# Interface replacements in a minibinder against a Salmonella lipoprotein

Target, a Salmonella lipoprotein (possibly one domain of it): MKLRYAITLLLCLFLSACTLPDRFSDVAFQQLTLLQARSTRFLQDAARIPWQKETLLKDDRDIRQIFFQAERVARQRGDKHRLDNLALLKDHYLRLYARVMQHKQPLTYIQAERYQQQNNQVWKLAMQGECLRWGARCAQRDQNGVY

Starting binder: NRERKKKMRKRLIEAIKALIKKVKAAGDDDAALEAKLLLRQVENDENGKGVDTLYAEYRKMERDV

Predicted starting complex, target first:
């Protein structure tokens, strides 16, 4: 009696795992979405008056830690394509970081707009490729204009 | 339809590689990074399922160069 209940309960748990939410809840997707949001925030903070040095350094530590964890997950999964994408995204971020920190002054309105446009395009390309791997729910969000 | 998309994917890969060469020669490192990222997405799309979408992105990128 109890053993049959345990087997039945285990099968139900296993079947529930097979019916889990789609790939949008996957940790790798969440990491990419978080990196996109934090990169946007970094550029917003870079434009704030007065110069937000300590805030920018904190943003940078957070972003680098998320890249590290995303790379670790991709390695653990053997996801070479994601590792290559993360390398390009990190190179993009590090170039932006260097530009922002070099001048030790808030971005002008025009600089902030240009850097945000560039950042948006880079992340659009990266997420578009991941959406091709993630299926219809990701495409539905892109169609609605929300990432 | 699958054969058309796979053929189109191969041509798109070569076109993006040529674009990378062009923008690197012009010294536009940001355009080169965007083009490399697009190339990764086409290479990840092994069945060519997204080739029409990715080709549209290539056309936009090419126009801006």
């Amino acid at each position: 009696m109890k053993l049959r209940y345990a087997i039945t309960l285990l099968l139900c748990l296993f079947l529930s795992a097979c019916t889990l939410p789609d790939r949008f809840s996957d940790v790798a997707f969440q990491q990419l979405t978080l990196l996109q949001a934090r990169s946007t925030r970094f550029l917003q903070d870079a434009a704030r008056i007065p110069w937000q040095k300590e805030t920018l350094l904190k943003d940078d530590r957070d972003i680098r830690q998320i890249f590290f964890q995303a790379e670790r997950v991709a390695r653990q999964r053997g996801d070479k394509h994601r590792l290559d994408n993360l390398a390009l995204l990190k190179d993009h971020y590090l170039r932006l970081y260097a530009r922002v920190m070099q001048h030790k002054q808030p971005l002008t309105y025009i600089q902030a707009e240009r850097y945000q446009q560039q950042n948006n395009q880079v992340w659009k390309l990266a997420m578009q490729g991941e959406c091709l791997r993630w299926g219809a729910r990701c495409a539905q969000r892109d169609q609605n204009g929300v990432y | 339809n699958r054969e058309r998309k796979k053929k189109m994917r191969k041509r798109l890969i070569e076109a993006i590689k040529a674009l990378i060469k062009k923008v690197k020669a012009a010294g536009d490192d940001d355009a080169a990074l965007e083009a490399k990222l697009l190339l990764r997405q086409v290479e990840n799309d092994e069945n060519g399922k997204g080739v029409d979408t990715l080709y549209a992105e290539y056309r936009k990128m090419e126009r801006d160069v």

The site is helical. Target residues L88, V122, L125 and A126 form a hydrophobic centre, bordered by H81, D84 and N85 at one end and H92, R95 and R99 at the other. Binder helix 2 lies across this surface, while helix 3 reaches target K124, L125 and L132. The binder has 65 residues, so every higher residue number belongs to the target.

All structures and binding outcomes here are computed, and none has been tested by experiment. Each mutant is made from the parent, meaning the best design so far, and its replacements are carried forward only where stated.

## N44→L and E57→Q

Binder N44 hydrogen-bonds to target H81, and E57 forms a salt bridge with target K124. With both replaced, predicted binding deteriorates sharply versus the parent. L44 touches H81, G129 and R133, while Q57 bonds to Q128. H81 may prefer a small polar partner, though the two effects are not separated.

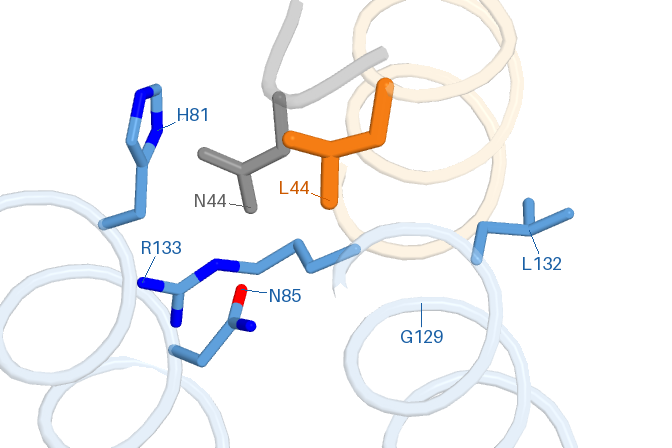
N44→L near target H81, G129 and R133, with the old side chain gray, the new one orange and target residues blue. Only one of the repeated predictions is pictured each time, with dashes for its possible hydrogen bonds; the text follows the consensus of the predictions, so the two can differ.

## E34→A and Q41→N

Binder E34 only skims the target around Q121 and V122, while Q41 hydrogen-bonds to N85 and rests against G129. With this pair of replacements, the binder is expected to outbind the parent. A34 sits against Q121, N41 bonds to the L125 backbone, and binder D29 and L38 gain contact with R95 and L125, respectively. The shorter side chains probably let helix 2 settle more snugly. This mutant becomes the parent.

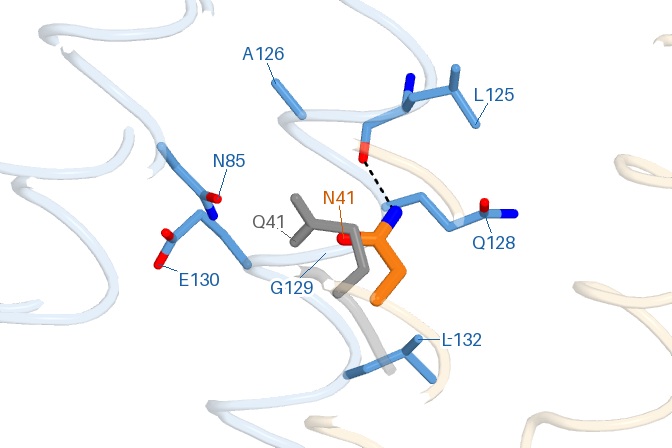
Q41→N beside target N85, L125 and G129.

## L37→M and D45→P

Binder L37 nestles among target L88, V122 and L125, and loop residue D45 has no lasting contact. Modelled affinity is diminished versus the parent. M37 additionally reaches L89 and A126, but binder D29 loses R95. The longer side chain or the stiffer loop may disturb how the helix sits.

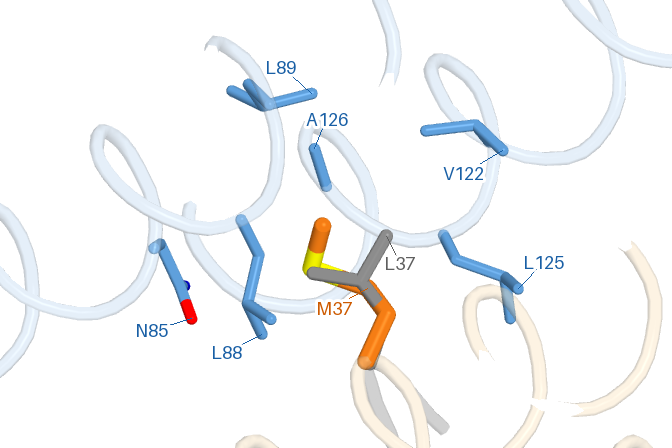
L37→M among target L88, L89, V122, L125 and A126.

## R11→E, A34→S and R40→K

Binder R11 is outside the interface and A34 touches Q121. R40 pairs with D84 and hydrogen-bonds to N85 and the H81 backbone. Predicted binding holds steady versus the parent. K40 keeps the salt bridge without those hydrogen bonds, suggesting they are dispensable, and the small S34 makes only faint contact.

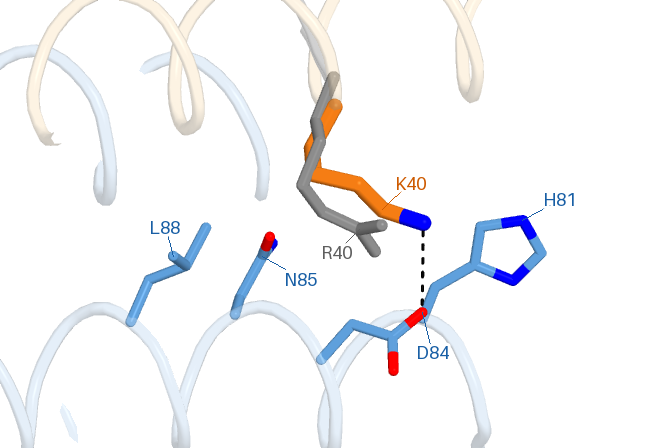
R40→K beside target H81, D84 and N85.

## K36→M, D45→M and E57→H

Binder K36 leans on target L88, D45 has no partner, and E57 pairs with K124. With these replacements, the binder is expected to underperform the parent. M36 hardly reaches L88, H57 meets L125, and binder R40 leaves D84. Looser packing along helix 2 may contribute, but no single replacement can be blamed.

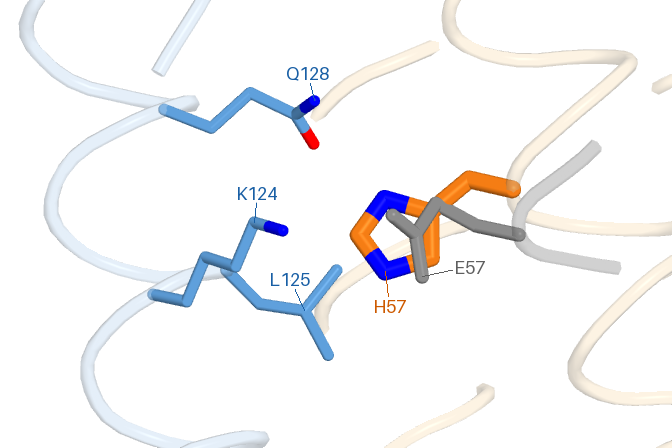
E57→H near target K124, L125 and Q128.

## L38→V, N41→P and E57→R

Binder L38 touches target L125, N41 bonds to its backbone, and E57 pairs with K124. Computed affinity is greatly diminished versus the parent. The mutant cannot be placed reliably on the target, so its contacts are unknown. Proline probably distorts helix 2, and R57 could repel K124.

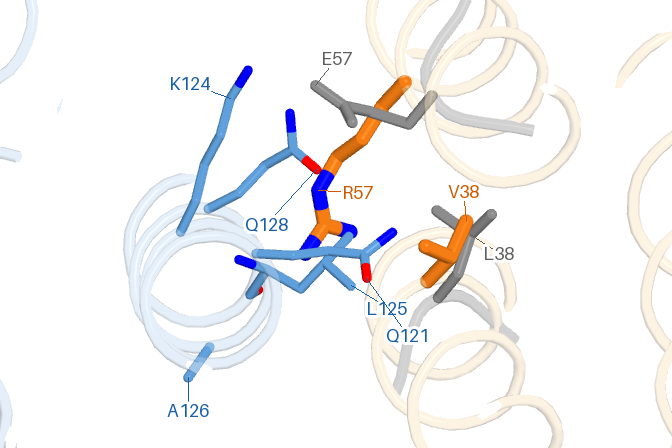
E57→R and L38→V laid onto the parent's pose, near target K124, L125 and Q128.

## V23→A, E57→P and M61→I

Binder V23 has no steady contact, E57 pairs with K124, and M61 grazes Q121 and L125. Predicted binding stays level with the parent's. P57 and I61 only brush the target, which suggests that the K124 salt bridge contributes little.

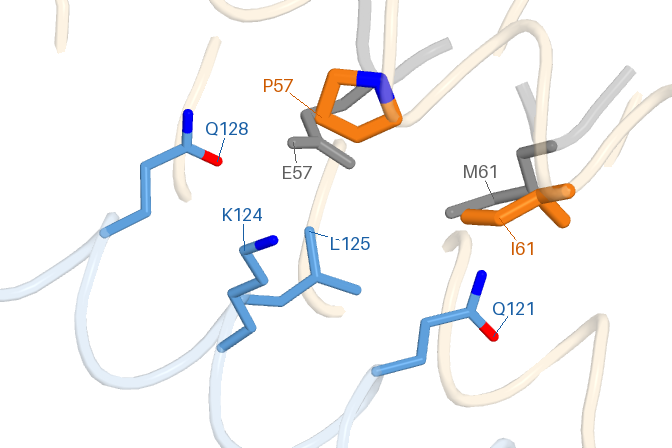
E57→P and M61→I near target Q121, K124 and L125.

## A34→Y, R40→H and E57→G

Binder A34 touches Q121, R40 engages H81, D84 and N85, and E57 pairs with K124. Carrying these replacements, the binder is predicted to fall short of the parent. Y34 spreads onto V122 and L125, H40 bonds to H81, and G57 loses contact. Binder L33 moves off D91 and V122 onto L88. Tyrosine may crowd its neighbour, and glycine may weaken helix 3.

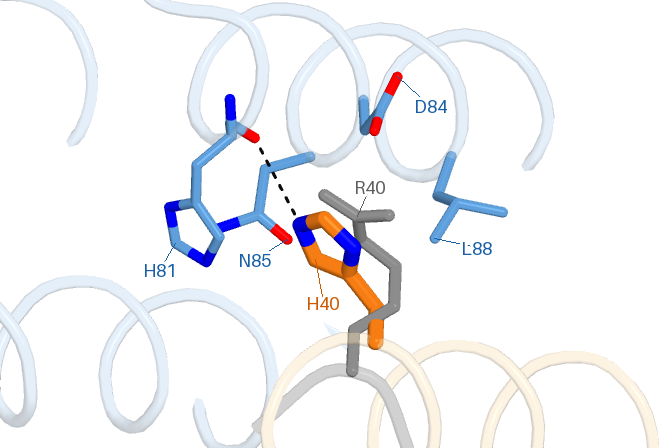
R40→H beside target H81, D84 and N85.

## L33→K, N44→S and L54→V

Binder L33 lies against D91, H92 and V122, N44 bonds to H81, and L54 touches Q128 and L132. The parent's modelled affinity is retained. S44 still touches H81, while V54 largely withdraws. K33 forms a salt bridge with D91, perhaps offset by the nearby positive charge of R95.

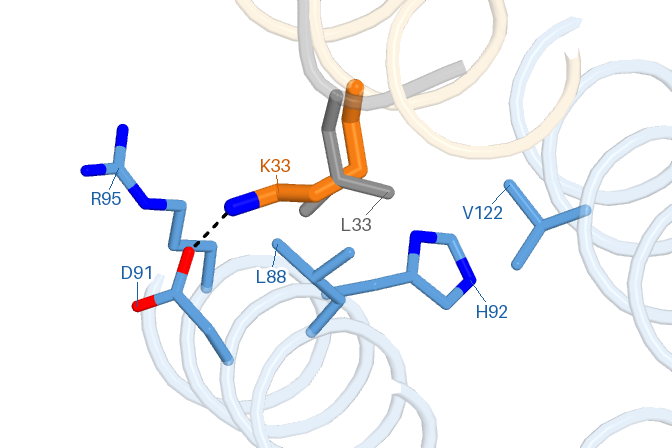
L33→K among target L88, D91, H92 and R95.

## L37→Y, R40→G and E57→K

Binder L37 occupies the hydrophobic centre, while R40 and E57 pair with D84 and K124. Predicted binding deteriorates severely versus the parent. The binder shifts, with Y37 bonding to N85 and leaving L88 and V122. G40 touches nothing and K57 bonds to Q128. The ring is probably too bulky here, and glycine may loosen the helix.

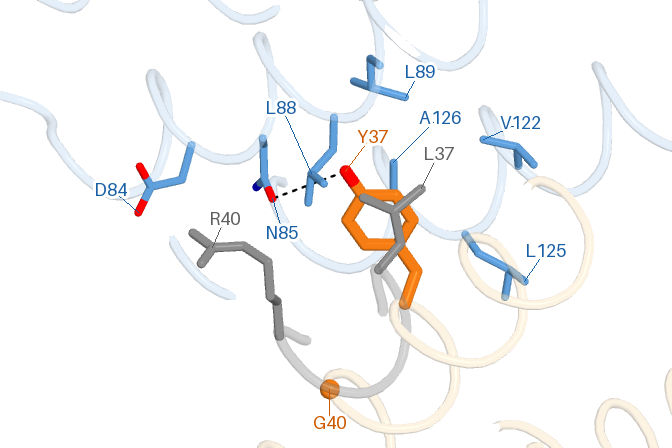
L37→Y and R40→G near target D84, N85, L88 and L125.

## D29→A, L33→I and E57→A

Binder D29 and E57 form salt bridges with R95 and K124, and L33 touches D91, H92 and V122. With these replacements, the binder is expected to track the parent closely. A29 still touches R95, and I33 trades V122 for L88. Both salt bridges disappear, so neither seems essential.

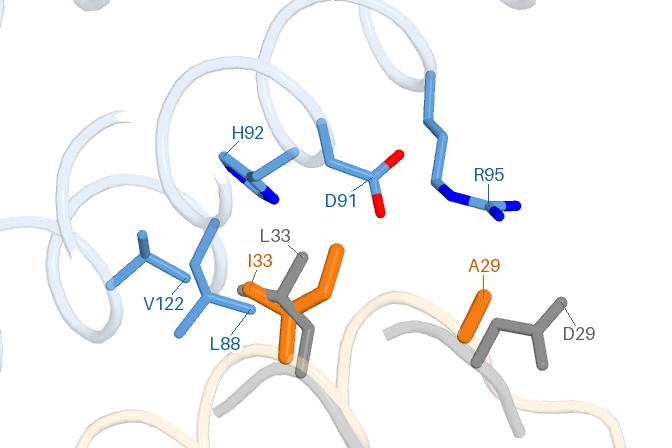
L33→I and D29→A near target L88, D91, H92 and R95.

## D30→E, L33→I and R40→Q

Binder D30 pairs with R99, L33 touches D91, H92 and V122, and R40 engages H81, D84 and N85. Computed affinity is improved over the parent. E30 keeps R99, hydrogen-bonds to H92 and touches Q118. I33 meets L88, and Q40 rests on D84 without a salt bridge. Glutamate's longer reach is a plausible reason, although this mutant does not isolate it. All three replacements pass into the new parent.

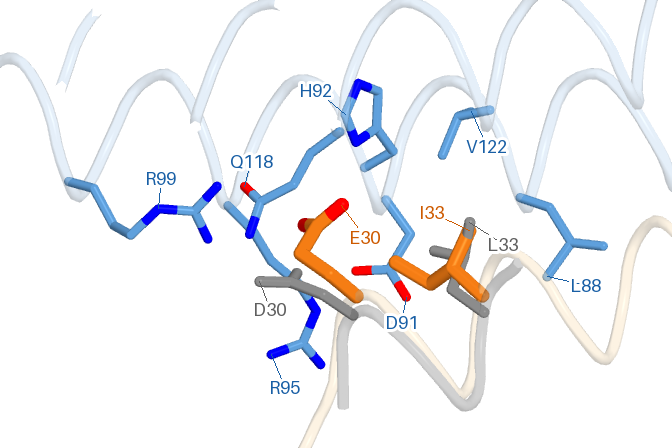
L33→I and D30→E near target L88, H92, R99 and Q118.

## N1→G, K24→E and D64→Q

None of these binder residues contacts the target consistently. Predicted binding holds steady versus the parent. Q64 gains a hydrogen bond to Q121, which probably adds little at the edge of the interface, where water competes.

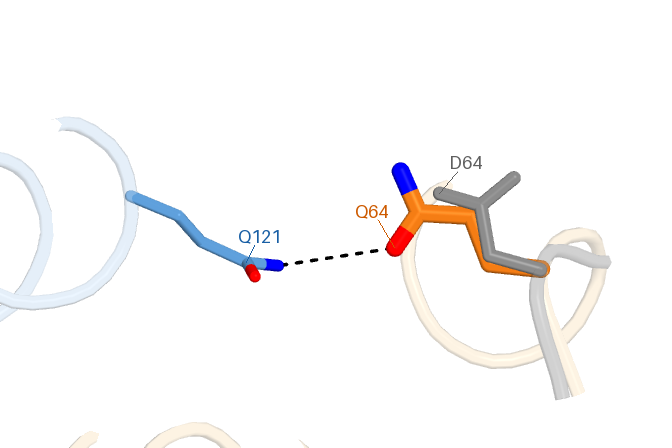
D64→Q beside target Q121.

## E43→K and D64→Q

Binder E43 and D64 both lack a stable target partner. This mutant is expected to bind much like the parent. K43 stays clear and Q64 only grazes Q121, consistent with a marginal interaction there.

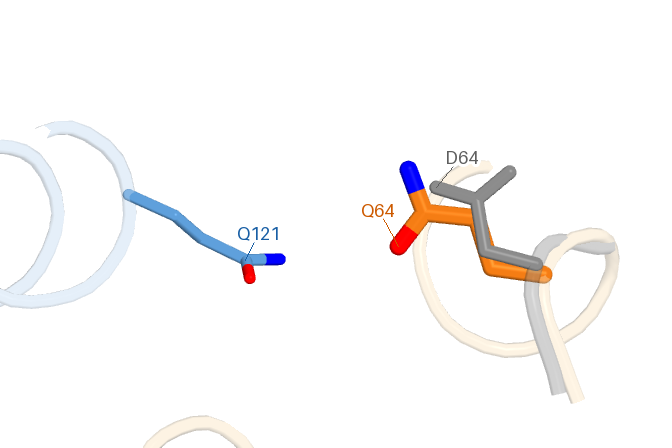
D64→Q shown with target Q121.

## D29→S and L37→Y

Binder D29 pairs with R95, and L37 fits among N85, L88, V122 and L125. Modelled affinity falls far below the parent's. S29 scarcely reaches R95. Y37 extends to L89 and A126 and bonds to the target backbone, but binder Q40 and N41 lose D84 and G129. Since alanine is tolerated at 29, the likelier cause is the ring wedging the helices apart.

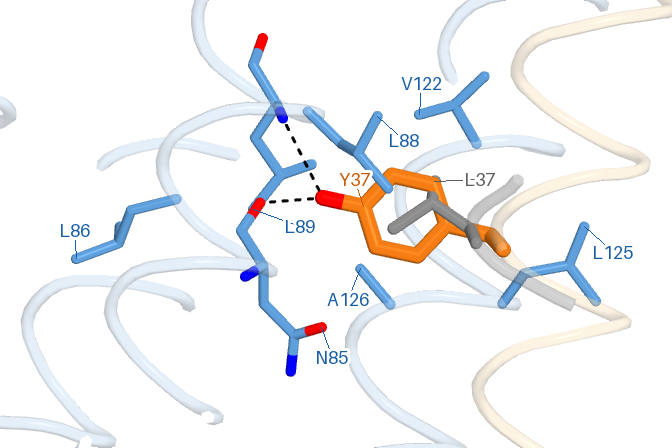
L37→Y among target N85, L88, L89, V122 and L125.

## K36→G, Q40→M and E57→R

Binder K36, Q40 and E57 contact L88, D84 and K124, respectively. Predicted binding deteriorates steeply versus the parent. M40 lies along H81, D84 and N85, while G36 and R57 make only glancing contact. Glycine probably costs both L88 packing and helix stability, and arginine may be a poor neighbour for K124.

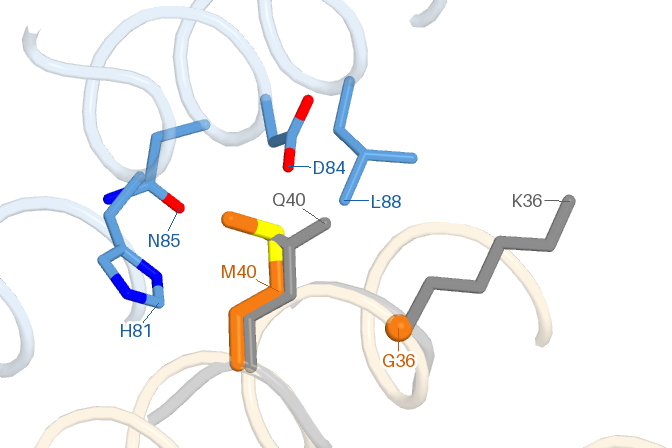
Q40→M and K36→G near target H81, D84, N85 and L88.

## E30→D, N44→T and M61→I

Binder E30 engages H92, R99 and Q118, N44 bonds to H81, and M61 grazes Q121 and L125. With these replacements, the binder is predicted to keep pace with the parent. T44 preserves the H81 bond, I61 remains peripheral, and D30 keeps only R99. Glutamate's extra contacts therefore seem insufficient to explain the earlier gain alone.

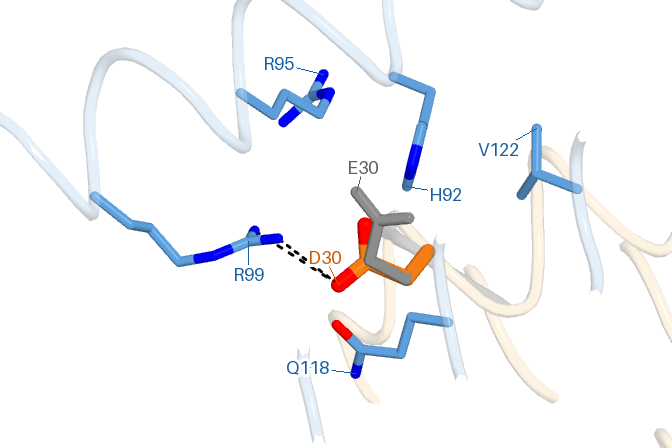
E30→D near target H92, R99 and Q118.

## E30→L, L37→N and Q40→R

Binder E30 pairs with R99, L37 fills the hydrophobic centre, and Q40 touches D84. Computed affinity is drastically diminished versus the parent. The binder docks differently, with L30 on Q121, V122 and L125, N37 beside L132, and R40 near the like-charged R133. Losing both the acid and the central leucine probably removes what holds helix 2 in register.

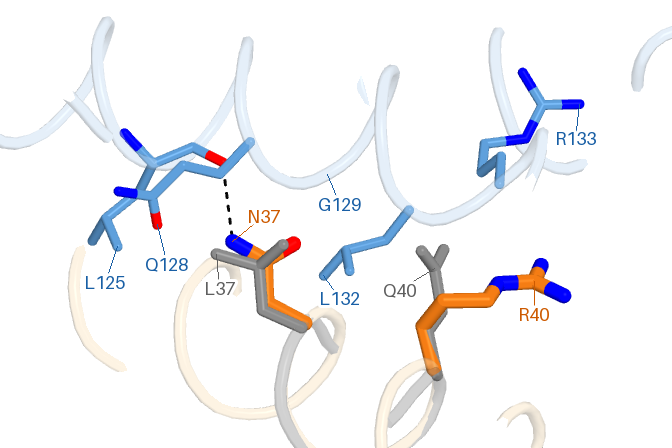
L37→N and Q40→R near target L125, L132 and R133, with the parent laid onto the new pose.

## E30→D, N41→Y and E57→T

Binder E30 engages H92, R99 and Q118, N41 bonds to the L125 backbone beside G129, and E57 pairs with K124. Predicted binding deteriorates versus the parent. D30 keeps R99 and T57 bonds to Q128. Y41 spans N85 to R133 and bonds to the A126 backbone, while binder L37 loses V122. As positions 30 and 57 tolerate change elsewhere, tyrosine's bulk is the likeliest cause.

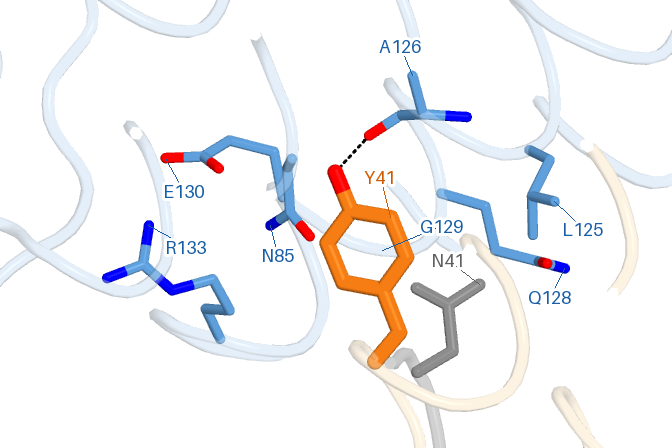
N41→Y among target N85, A126, G129 and R133.

## Final design

The best design carries D30→E, L33→I, E34→A, R40→Q and Q41→N. It is predicted to bind far better than the start, with a confidently modelled interface.

Final binder: NRERKKKMRKRLIEAIKALIKKVKAAGDDEAAIAAKLLLQNVENDENGKGVDTLYAEYRKMERDV

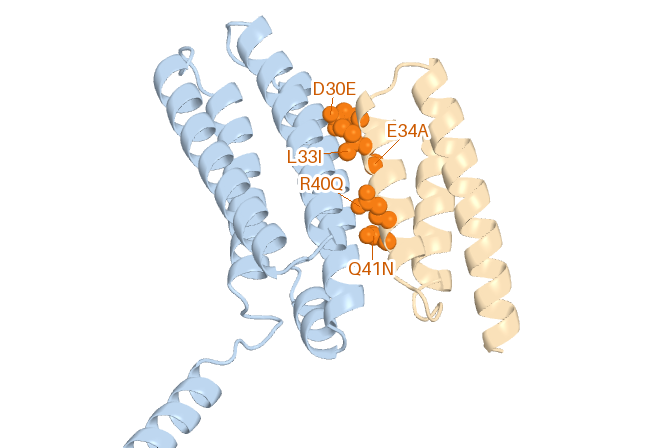
The final complex, with the target pale blue, the binder pale orange and side chains that differ from the start as orange spheres.

## What the target wants from a binder

The predictions favor an interface carried by binder helix 2, with leucine at 37 against target L88, V122 and L125, flanked by binder I33, K36 and L38. They also favor a small residue at 34, asparagine at 41 against the target backbone, an acid at 30 facing R99, and a small polar residue at 44 beside H81. Glutamine serves at 40, so a salt bridge to D84 appears optional, as do those from binder positions 29 and 57.

The mutants with poorer predicted binding suggest avoiding tyrosine at 34, 37 or 41, methionine or asparagine at 37, glycine or proline within helix 2, and positive charge at 57. These preferences are inferred from combined replacements. Taken together, they favor compact side chains that keep helix 2 seated over larger ones that merely touch more of the target.